Computed variants of a helical minibinder against a cupredoxin-like domain from Erwinia typographi

Target, EfeO-type cupredoxin-like domain-containing protein: MPITLTDSGFLPNELTAFAGKKLNIRMTNISSRVAELESYDMKFEKITPQGKTVSVFAGPLRPGKYRFFDDYSLSGYSGWLTVREE
Starting binder, 63 residues: SVERRFRRIAGSARDMPELAEALDDRIQRLRREGGREGDREASAYKDLFKDYVQAVNREEAAQ

Structure prediction before any mutation:
């Protein structure tokens, strides 16, 4: 599941997935700054240099809504993963 | 100490992306393998690097 971090936030900032399998979220940081991809709900944190692509893993997850964010952003850029039953 | 080890890692890194990658690797290992003490050290590295990055970002934004 690819996402891009820009100077204006995550693109896309809303994702969907099905429950019960491990997910790989790949973020490419095209912003001008070092960022930290973090989620308390999905239990990852990953420092992401500008210009780099990183991967984090989540799950398997139950149906629900799970937040991720850039911990270094001053405006609090966030995104959401909605997990549904198949 | 964590601060002294942070300075050593920062001094050996060639640029910010290299430093970020090195610190991320150490933080991930400490969280995974270090128990409660590892979590405390990982959080300390994270705080030190966040302060460092914010200082660099302030210098770049000062116009």
């Amino acid at each position: 599941m690819p996402i891009t971090l820009t100077d204006s936030g995550f693109l896309p900032n809303e994702l969907t997935a099905f429950a019960g399998k491990k997910l790989n979220i790949r973020m490419t940081n095209i912003s001008s700054r070092v960022a930290e991809l973090e989620s308390y709900d999905m239990k990852f944190e990953k420092i992401t240099p500008q210009g780099k692509t990183v991967s984090v893993f989540a799950g398997p997850l139950r149906p629900g809504k799970y937040r991720f964010f850039d911990d270094y952003s001053l405006s609090g850029y966030s995104g959401w993963l909605t997990v549904r039953e198949e | 100490s964590v601060e002294r080890r942070f300075r050593r890692i920062a001094g050996s890194a060639r640029d910010m992306p290299e430093l970020a990658e090195a610190l991320d690797d150490r933080i991930q290992r400490l969280r995974r393998e270090g128990g409660r003490e590892g979590d405390r050290e990982a959080s300390a590295y994270k705080d030190l690097f966040k302060d460092y990055v914010q200082a660099v970002n302030r210098e770049e934004a000062a116009q």

The target site combines strand residues E36, E38, E45, K46, I47 and K52 with loop residues S32, R33, V34, P49, Q50, D71, Y72, S73 and L74. It is therefore mixed: acidic patches, two lysines and an arginine surround the apolar surfaces of V34, I47, P49 and Y72. The starting binder covers it with two helices. From helix 2, binder D24 pairs with target K46, R31 pairs with target E45, and A20 rests on P49. From helix 3, binder K46 faces target E36, E38 and E45, K50 pairs with D71, and F49 and V53 cover the apolar centre. Structures and binding outcomes alike are computed from modelled interfaces, not measured. Each variant below is compared with the incumbent, the best design so far.

1. Mutant: F49H with V53I, both in helix 3; predicted classification: strongly affinity-enhancing. This variant becomes the incumbent. F49 lies against target V34, I47 and Y72; H49 keeps I47 and Y72 and adds a hydrogen bond to Y72. V53 touches V34 and Y72, whereas I53 keeps only Y72, and M16 also loses V34. Histidine plausibly helps by joining an aromatic ring to a polar contact, though the two substitutions are not separated.

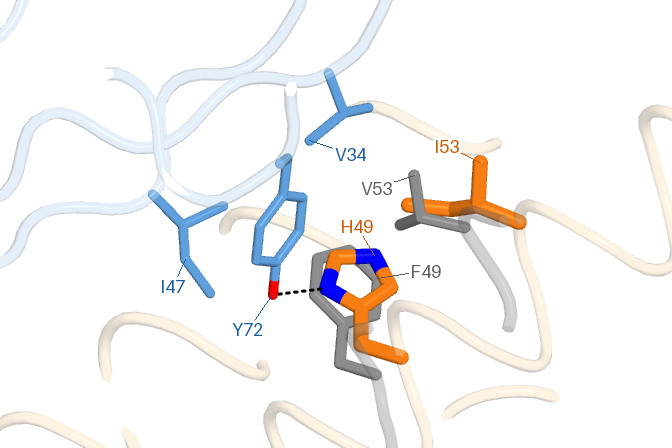
Close-up of F49H and V53I with target V34, I47 and Y72; the old side chains are gray, the new ones orange and the target residues blue. Only one of the repeated predictions is pictured each time, with dashes for its possible hydrogen bonds; only those that persist from model to model count as bonds in the text.

2. Change: G11R in helix 1 with H49F in helix 3. Predicted effect on the binder's hold on the target: looser. The incumbent stays. Residue 11 has no steady target contact in either form. F49 still covers I47 and Y72 but gives up the hydrogen bond to Y72, a loss that may outweigh new contacts made by L23, K46 and Q54 of the binder. The result agrees with variant 1 in favoring histidine over phenylalanine, without isolating it.

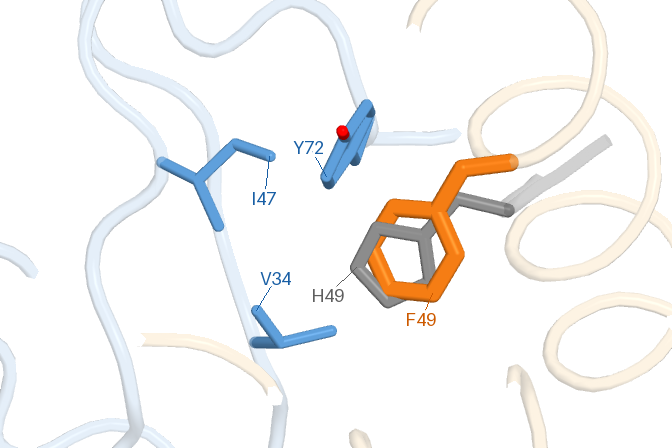
Close-up of H49F with target V34, I47 and Y72.

3. Carrying K50R and E60R, both in helix 3, the binder is predicted to be impaired in binding relative to the incumbent, which is retained. K50 forms a salt bridge with target D71 and lies against Y72. R50 preserves both and adds a hydrogen bond to the backbone of D71, while residue 60 finds no steady partner before or after. The contacts do not explain the decline.

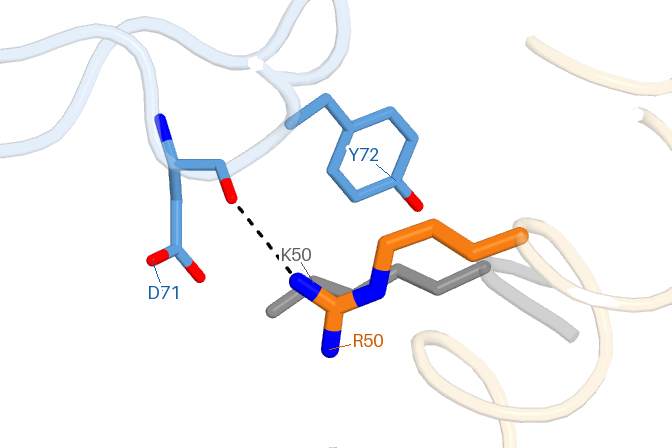
Close-up of K50R with target D71 and Y72.

4. Following Q28R in helix 2 and K50H in helix 3, this binder is predicted to bind the target much less tightly. The incumbent holds. Q28 makes a side-chain hydrogen bond to the backbone of target E45, and K50 pairs with D71. The variant's modelled interface is too uncertain for new contacts to be read. One possible reason is that histidine carries positive charge less reliably than lysine, which suits D71 less well.

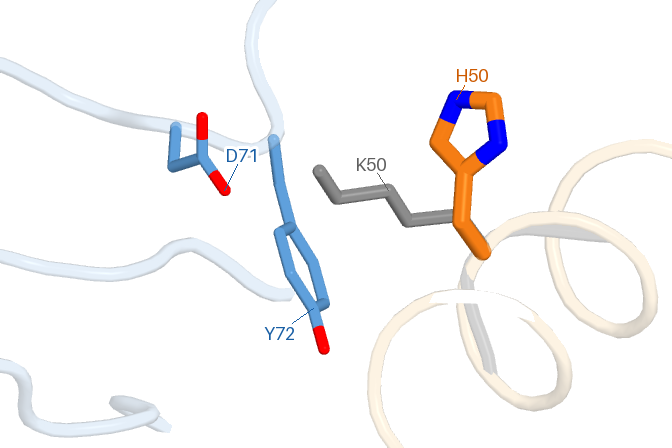
Close-up of K50H, laid onto the earlier design's pose, with target D71 and Y72.

5. Predicted binding verdict, I27A in helix 2 and K46N in helix 3 of the binder: much worsened. The incumbent is unchanged. Binder K46 forms salt bridges with target E36, E38, E45 and D71, while I27 only grazes E45 and I47. No dependable arrangement is modelled for the replacements. Asparagine is neutral, so the loss of positive charge amid four acids is a likely contributor, but I27A may contribute too.

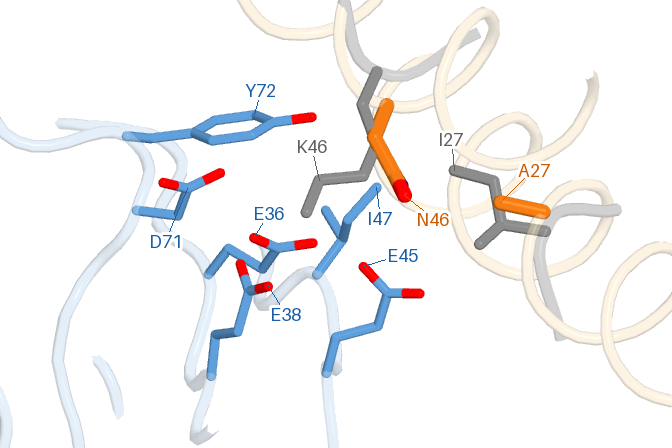
Close-up of K46N and I27A, laid onto the earlier design's pose, with target E36, E38, E45, I47, D71 and Y72.

6. All told, the D24S and I27L variant, altered twice in helix 2, is predicted to bind the target much more weakly. The incumbent remains. D24 forms a salt bridge with target K46, lies against K46 and I47, and hydrogen-bonds to the backbone of I47. The model does not place S24 or L27 with confidence. Serine is polar but uncharged, so it cannot replace the salt bridge; the share due to I27L is unknown.

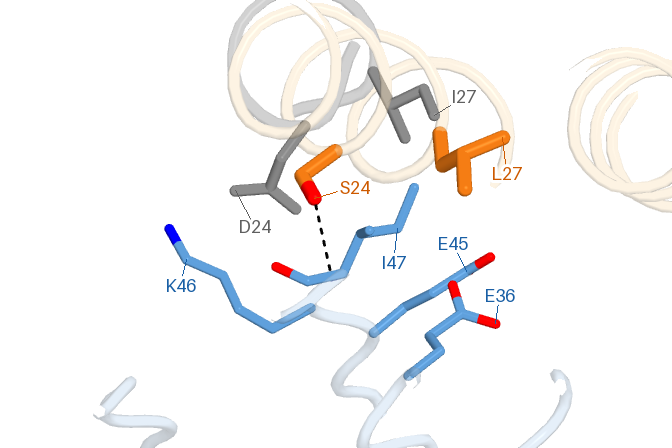
Close-up of D24S and I27L with target E36, E45, K46 and I47.

7. Mutant: I27H in helix 2 with K50S in helix 3; predicted classification: strongly affinity-reducing. The incumbent is kept. K50 offers target D71 a positive charge and covers part of Y72; I27 has only slight contact with E45 and I47. The new interface is not resolved reliably. Serine is short and neutral, which probably leaves D71 without its charged partner, although I27H could also be responsible.

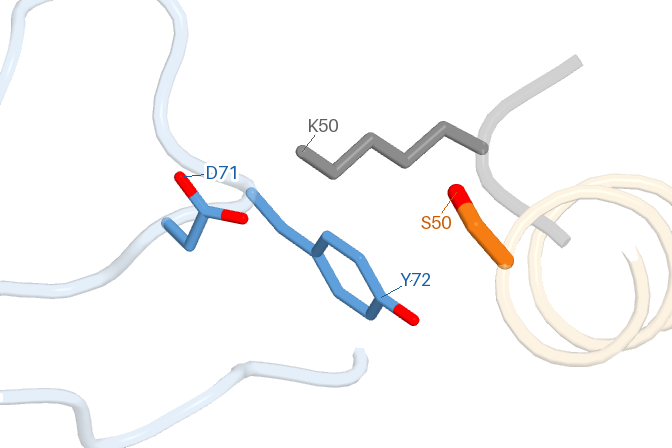
Close-up of K50S with target D71 and Y72.

8. Change: A20L in helix 2 with H49V in helix 3. Predicted effect on the binder's hold on the target: much looser. The incumbent stands. A20 sits against target P49, and H49 combines contact with I47 and Y72 with a hydrogen bond to Y72. Contacts of the replacements cannot be trusted here. Valine has neither a ring nor a polar side chain, so it plausibly serves Y72 poorly; the larger leucine at position 20 may also matter.

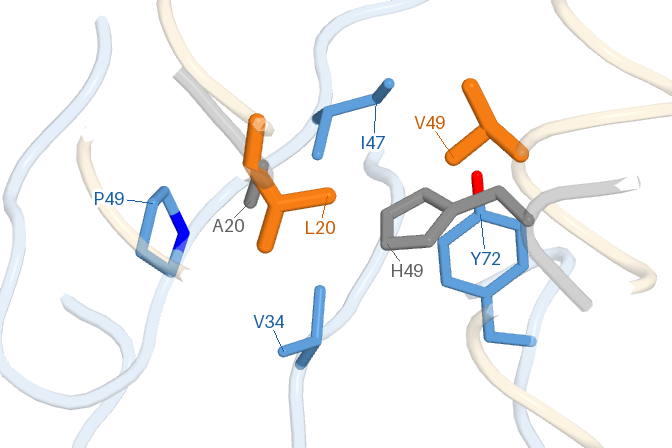
Close-up of A20L and H49V with target V34, I47, P49 and Y72.

9. Carrying D24Y in helix 2 and I53F in helix 3, the binder is predicted to be severely impaired in binding relative to the incumbent, which carries on. D24 holds target K46 through charge and the backbone of I47 through a hydrogen bond; I53 rests on Y72. Neither replacement has a reliable modelled position. Tyrosine lacks aspartate's negative charge, a probable handicap opposite target K46, but the effect of I53F is not separated.

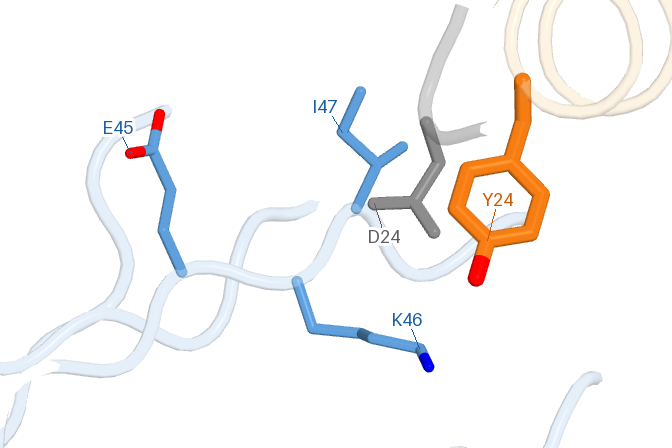
Close-up of D24Y with target E45, K46 and I47.

10. Following A20M and D24F, both in helix 2, this binder is predicted to bind the target much less tightly. The incumbent is not replaced. The original A20 touches target P49, while D24 engages K46 and I47. The variant yields no trustworthy interface to compare. Phenylalanine can neither pair with the target lysine by charge nor hydrogen-bond through its side chain, which may explain part of the loss; methionine is also much larger than alanine.

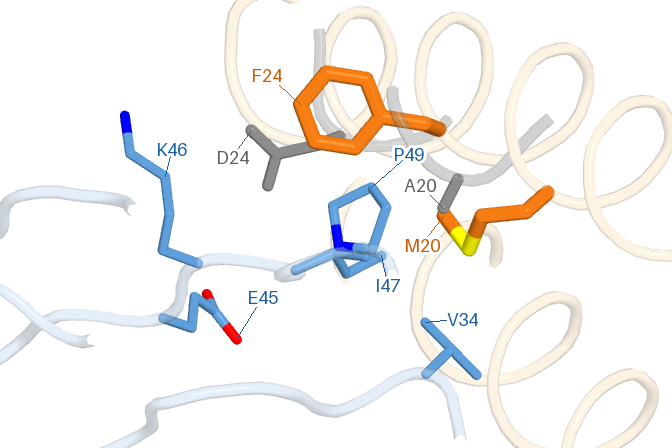
Close-up of A20M and D24F with target V34, E45, K46, I47 and P49.

11. Predicted binding verdict, A20V in helix 2 and K46R in helix 3 of the binder: much worsened. The incumbent persists. A20 meets target P49, and binder K46 serves the acids E36, E38, E45 and D71. The modelled placement of V20 and R46 is uncertain. Arginine retains the positive charge, so charge loss cannot be the reason, and the available contacts do not show which substitution does the harm.

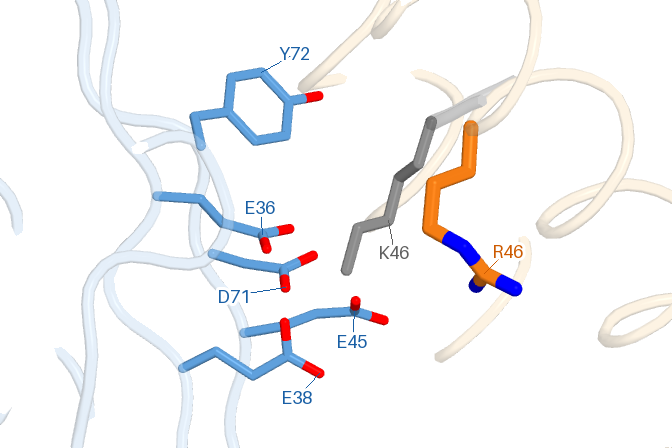
Close-up of K46R, laid onto the earlier design's pose, with target E36, E38, E45, D71 and Y72.

12. All told, the D24F and I27V variant, again changed only in helix 2, is predicted to bind the target much more weakly. The incumbent is retained. D24 supplies the salt bridge to target K46 and the hydrogen bond to I47's backbone; I27 is peripheral, near E45 and I47. No firm contacts emerge for the new pair. Replacing an acid with an apolar ring probably costs the lysine its partner, with any effect of I27V unresolved.

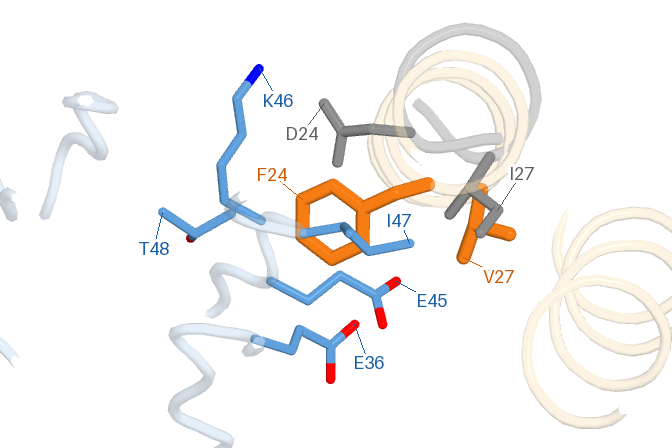
Close-up of D24F and I27V, laid onto the earlier design's pose, with target E36, E45, K46, I47 and T48.

13. Mutant: K46H with H49L, both in helix 3; predicted classification: strongly affinity-reducing. The incumbent remains in place. Binder K46 reaches four target acids, E36, E38, E45 and D71, while H49 contacts I47 and Y72. The replacements lack a dependable modelled interface. Leucine cannot make the polar contact with Y72, and histidine is a less dependable positive charge than lysine; either could contribute.

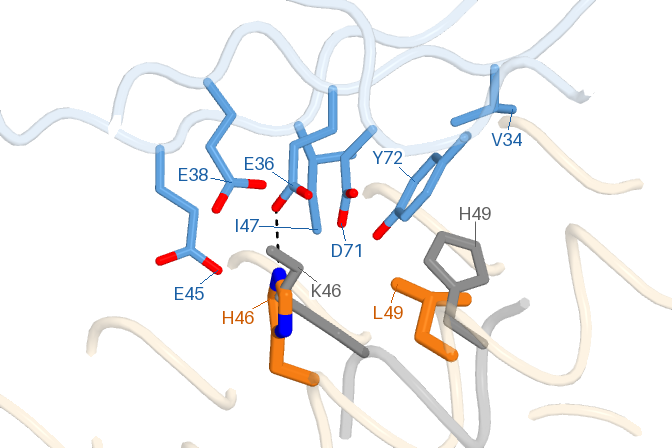
Close-up of K46H and H49L with target V34, E36, E38, E45, I47, D71 and Y72.

14. Change: K50R with I53V, both in helix 3. Predicted effect on the binder's hold on the target: tighter. This variant becomes the incumbent. R50 keeps the salt bridge with D71 and the contact with Y72. V53 touches V34 as well as Y72, where I53 reaches only Y72. Nearby, Q54 gains contact with Y72 and L74 and a hydrogen bond to Y72's backbone. The broader apolar and polar contact plausibly helps, though neither substitution is isolated.

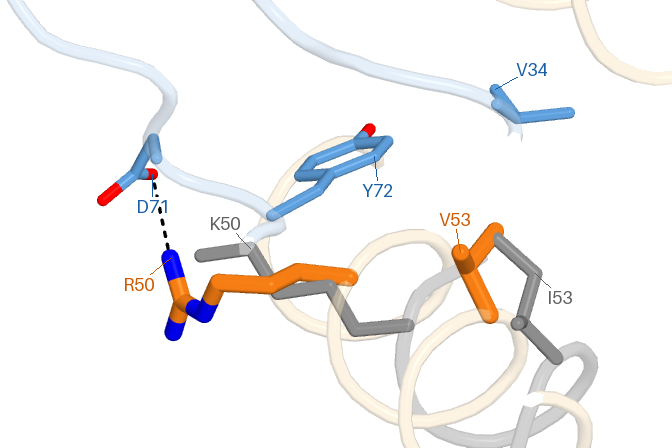
Close-up of K50R and I53V with target V34, D71 and Y72.

15. Carrying I27V in helix 2 and R58A in helix 3, the binder is predicted to be severely impaired in binding relative to the incumbent, which stays. R58 lies against target L74; A58 has no steady contact. V27 retains only a slight touch on E45. Contacts from A20 to V34, H49 to I47 and R50 to D71 also disappear. Alanine's small side chain probably accounts for the lost L74 contact, but not clearly for the wider losses.

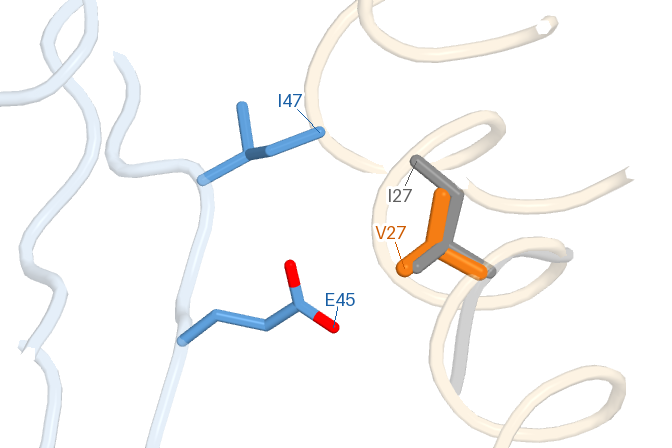
Close-up of I27V with target E45 and I47.

16. Following Q54H and N57D, both in helix 3, this binder is predicted to bind the target less tightly. The incumbent holds its place. H54 keeps Q54's hydrogen bond to the backbone of Y72 and its contact with L74, but loses contact with Y72's side chain. D57 exchanges N57's hydrogen bond to R33 for a salt bridge. R50 also loses its packing against D71. The lost contacts may outweigh the added charge pairing.

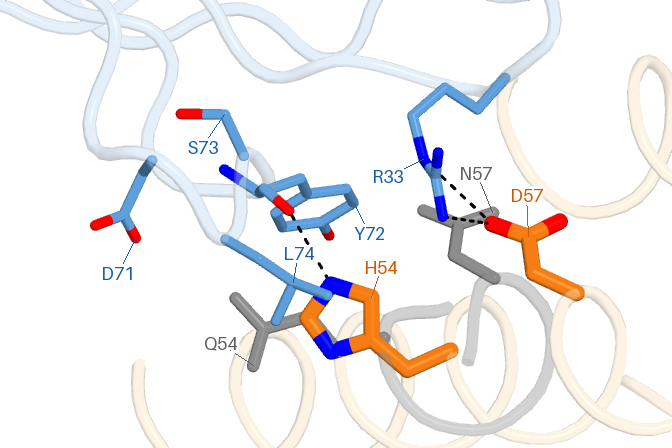
Close-up of Q54H and N57D with target R33, D71, Y72, S73 and L74.

17. Predicted binding verdict, M16I in helix 2 and E60I in helix 3 of the binder: much worsened. The incumbent is unaltered. M16 has only marginal contact with target V34, and E60 only marginal contact with R33. The variant's interface is not modelled confidently. Such slight starting contacts do not explain so large a decline.

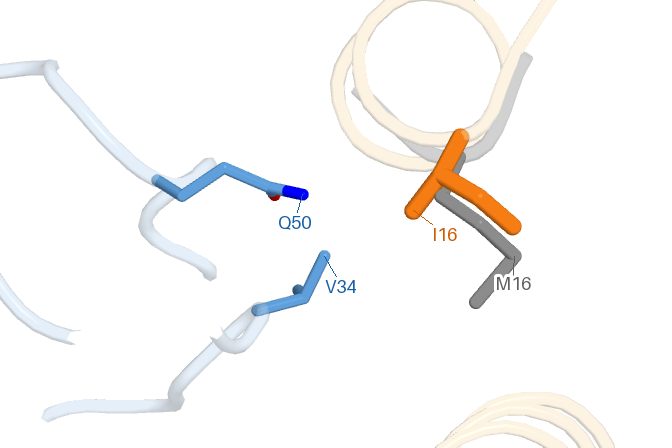
Close-up of M16I with target V34 and Q50.

18. All told, the R31K and N57Q variant, changed in helices 2 and 3 respectively, is predicted to bind the target more weakly. The incumbent continues. K31 preserves the salt bridge with target E45. Q57 loses the hydrogen bond to R33 but gains contact with L74 and hydrogen bonds to the backbones of Y72 and L74. V53 loses V34. These mixed changes do not settle the cause.

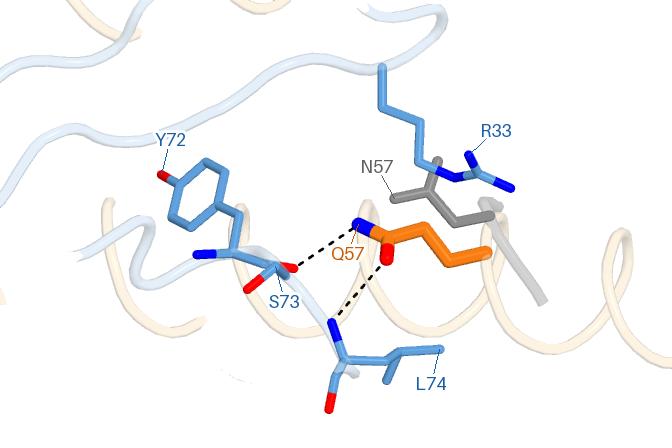
Close-up of N57Q with target R33, Y72, S73 and L74.

19. Mutant: N57D with E60R, both in helix 3; predicted classification: affinity-enhancing. This variant becomes the incumbent. D57 still lies against target R33, though N57's hydrogen bond is gone. R60 replaces E60's marginal R33 contact with a hydrogen bond to the backbone of S32, and R31 gains contact with E45. Arginine's long polar side chain plausibly helps at the S32 edge, but the benefit cannot be assigned to one substitution.

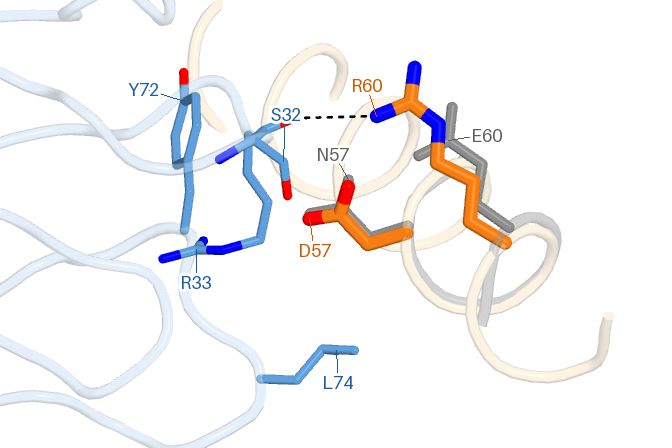
Close-up of N57D and E60R with target S32, R33, Y72 and L74.

The overall best is the variant from paragraph 19, predicted to bind far better than the start. It differs from the start by F49H, K50R, N57D and E60R; position 53 is valine again.

Final binder: SVERRFRRIAGSARDMPELAEALDDRIQRLRREGGREGDREASAYKDLHRDYVQAVDRERAAQ

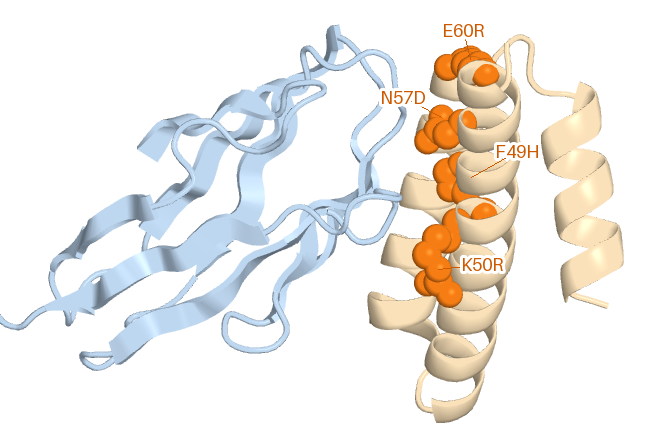
The whole final complex, with the target pale blue, the binder pale orange and the side chains that differ from the start shown as orange spheres.

The predictions favor a binder that matches this target's charges while fitting closely over its apolar centre. In helix 2, D24 is the acid for target K46 and also reaches I47's backbone; serine, tyrosine and phenylalanine all accompany large losses. In helix 3, K46 faces the acids E36, E38, E45 and D71, and even arginine appears in a losing pair. Position 50 favors a long, positively charged side chain for D71: lysine and arginine both occur in incumbents, while histidine and serine accompany large losses.

At position 49, histidine is favored for I47 and Y72, with phenylalanine weaker and valine or leucine in much poorer variants. Valine at 53 can cover both V34 and Y72. Alanine at 20 suits the P49 surface; every larger replacement tried there accompanies a large loss. I27 also merits caution, since all its replacements occur in much weaker variants despite its slight contact.

At the edge, Q54 and R58 support L74, while D57 and R60 work together near R33 and S32. D57 also appears in a weaker variant, and R60 does too, so their value seems to depend on context. Most substitutions were tested in pairs, so these are preferences to test singly, not settled rules.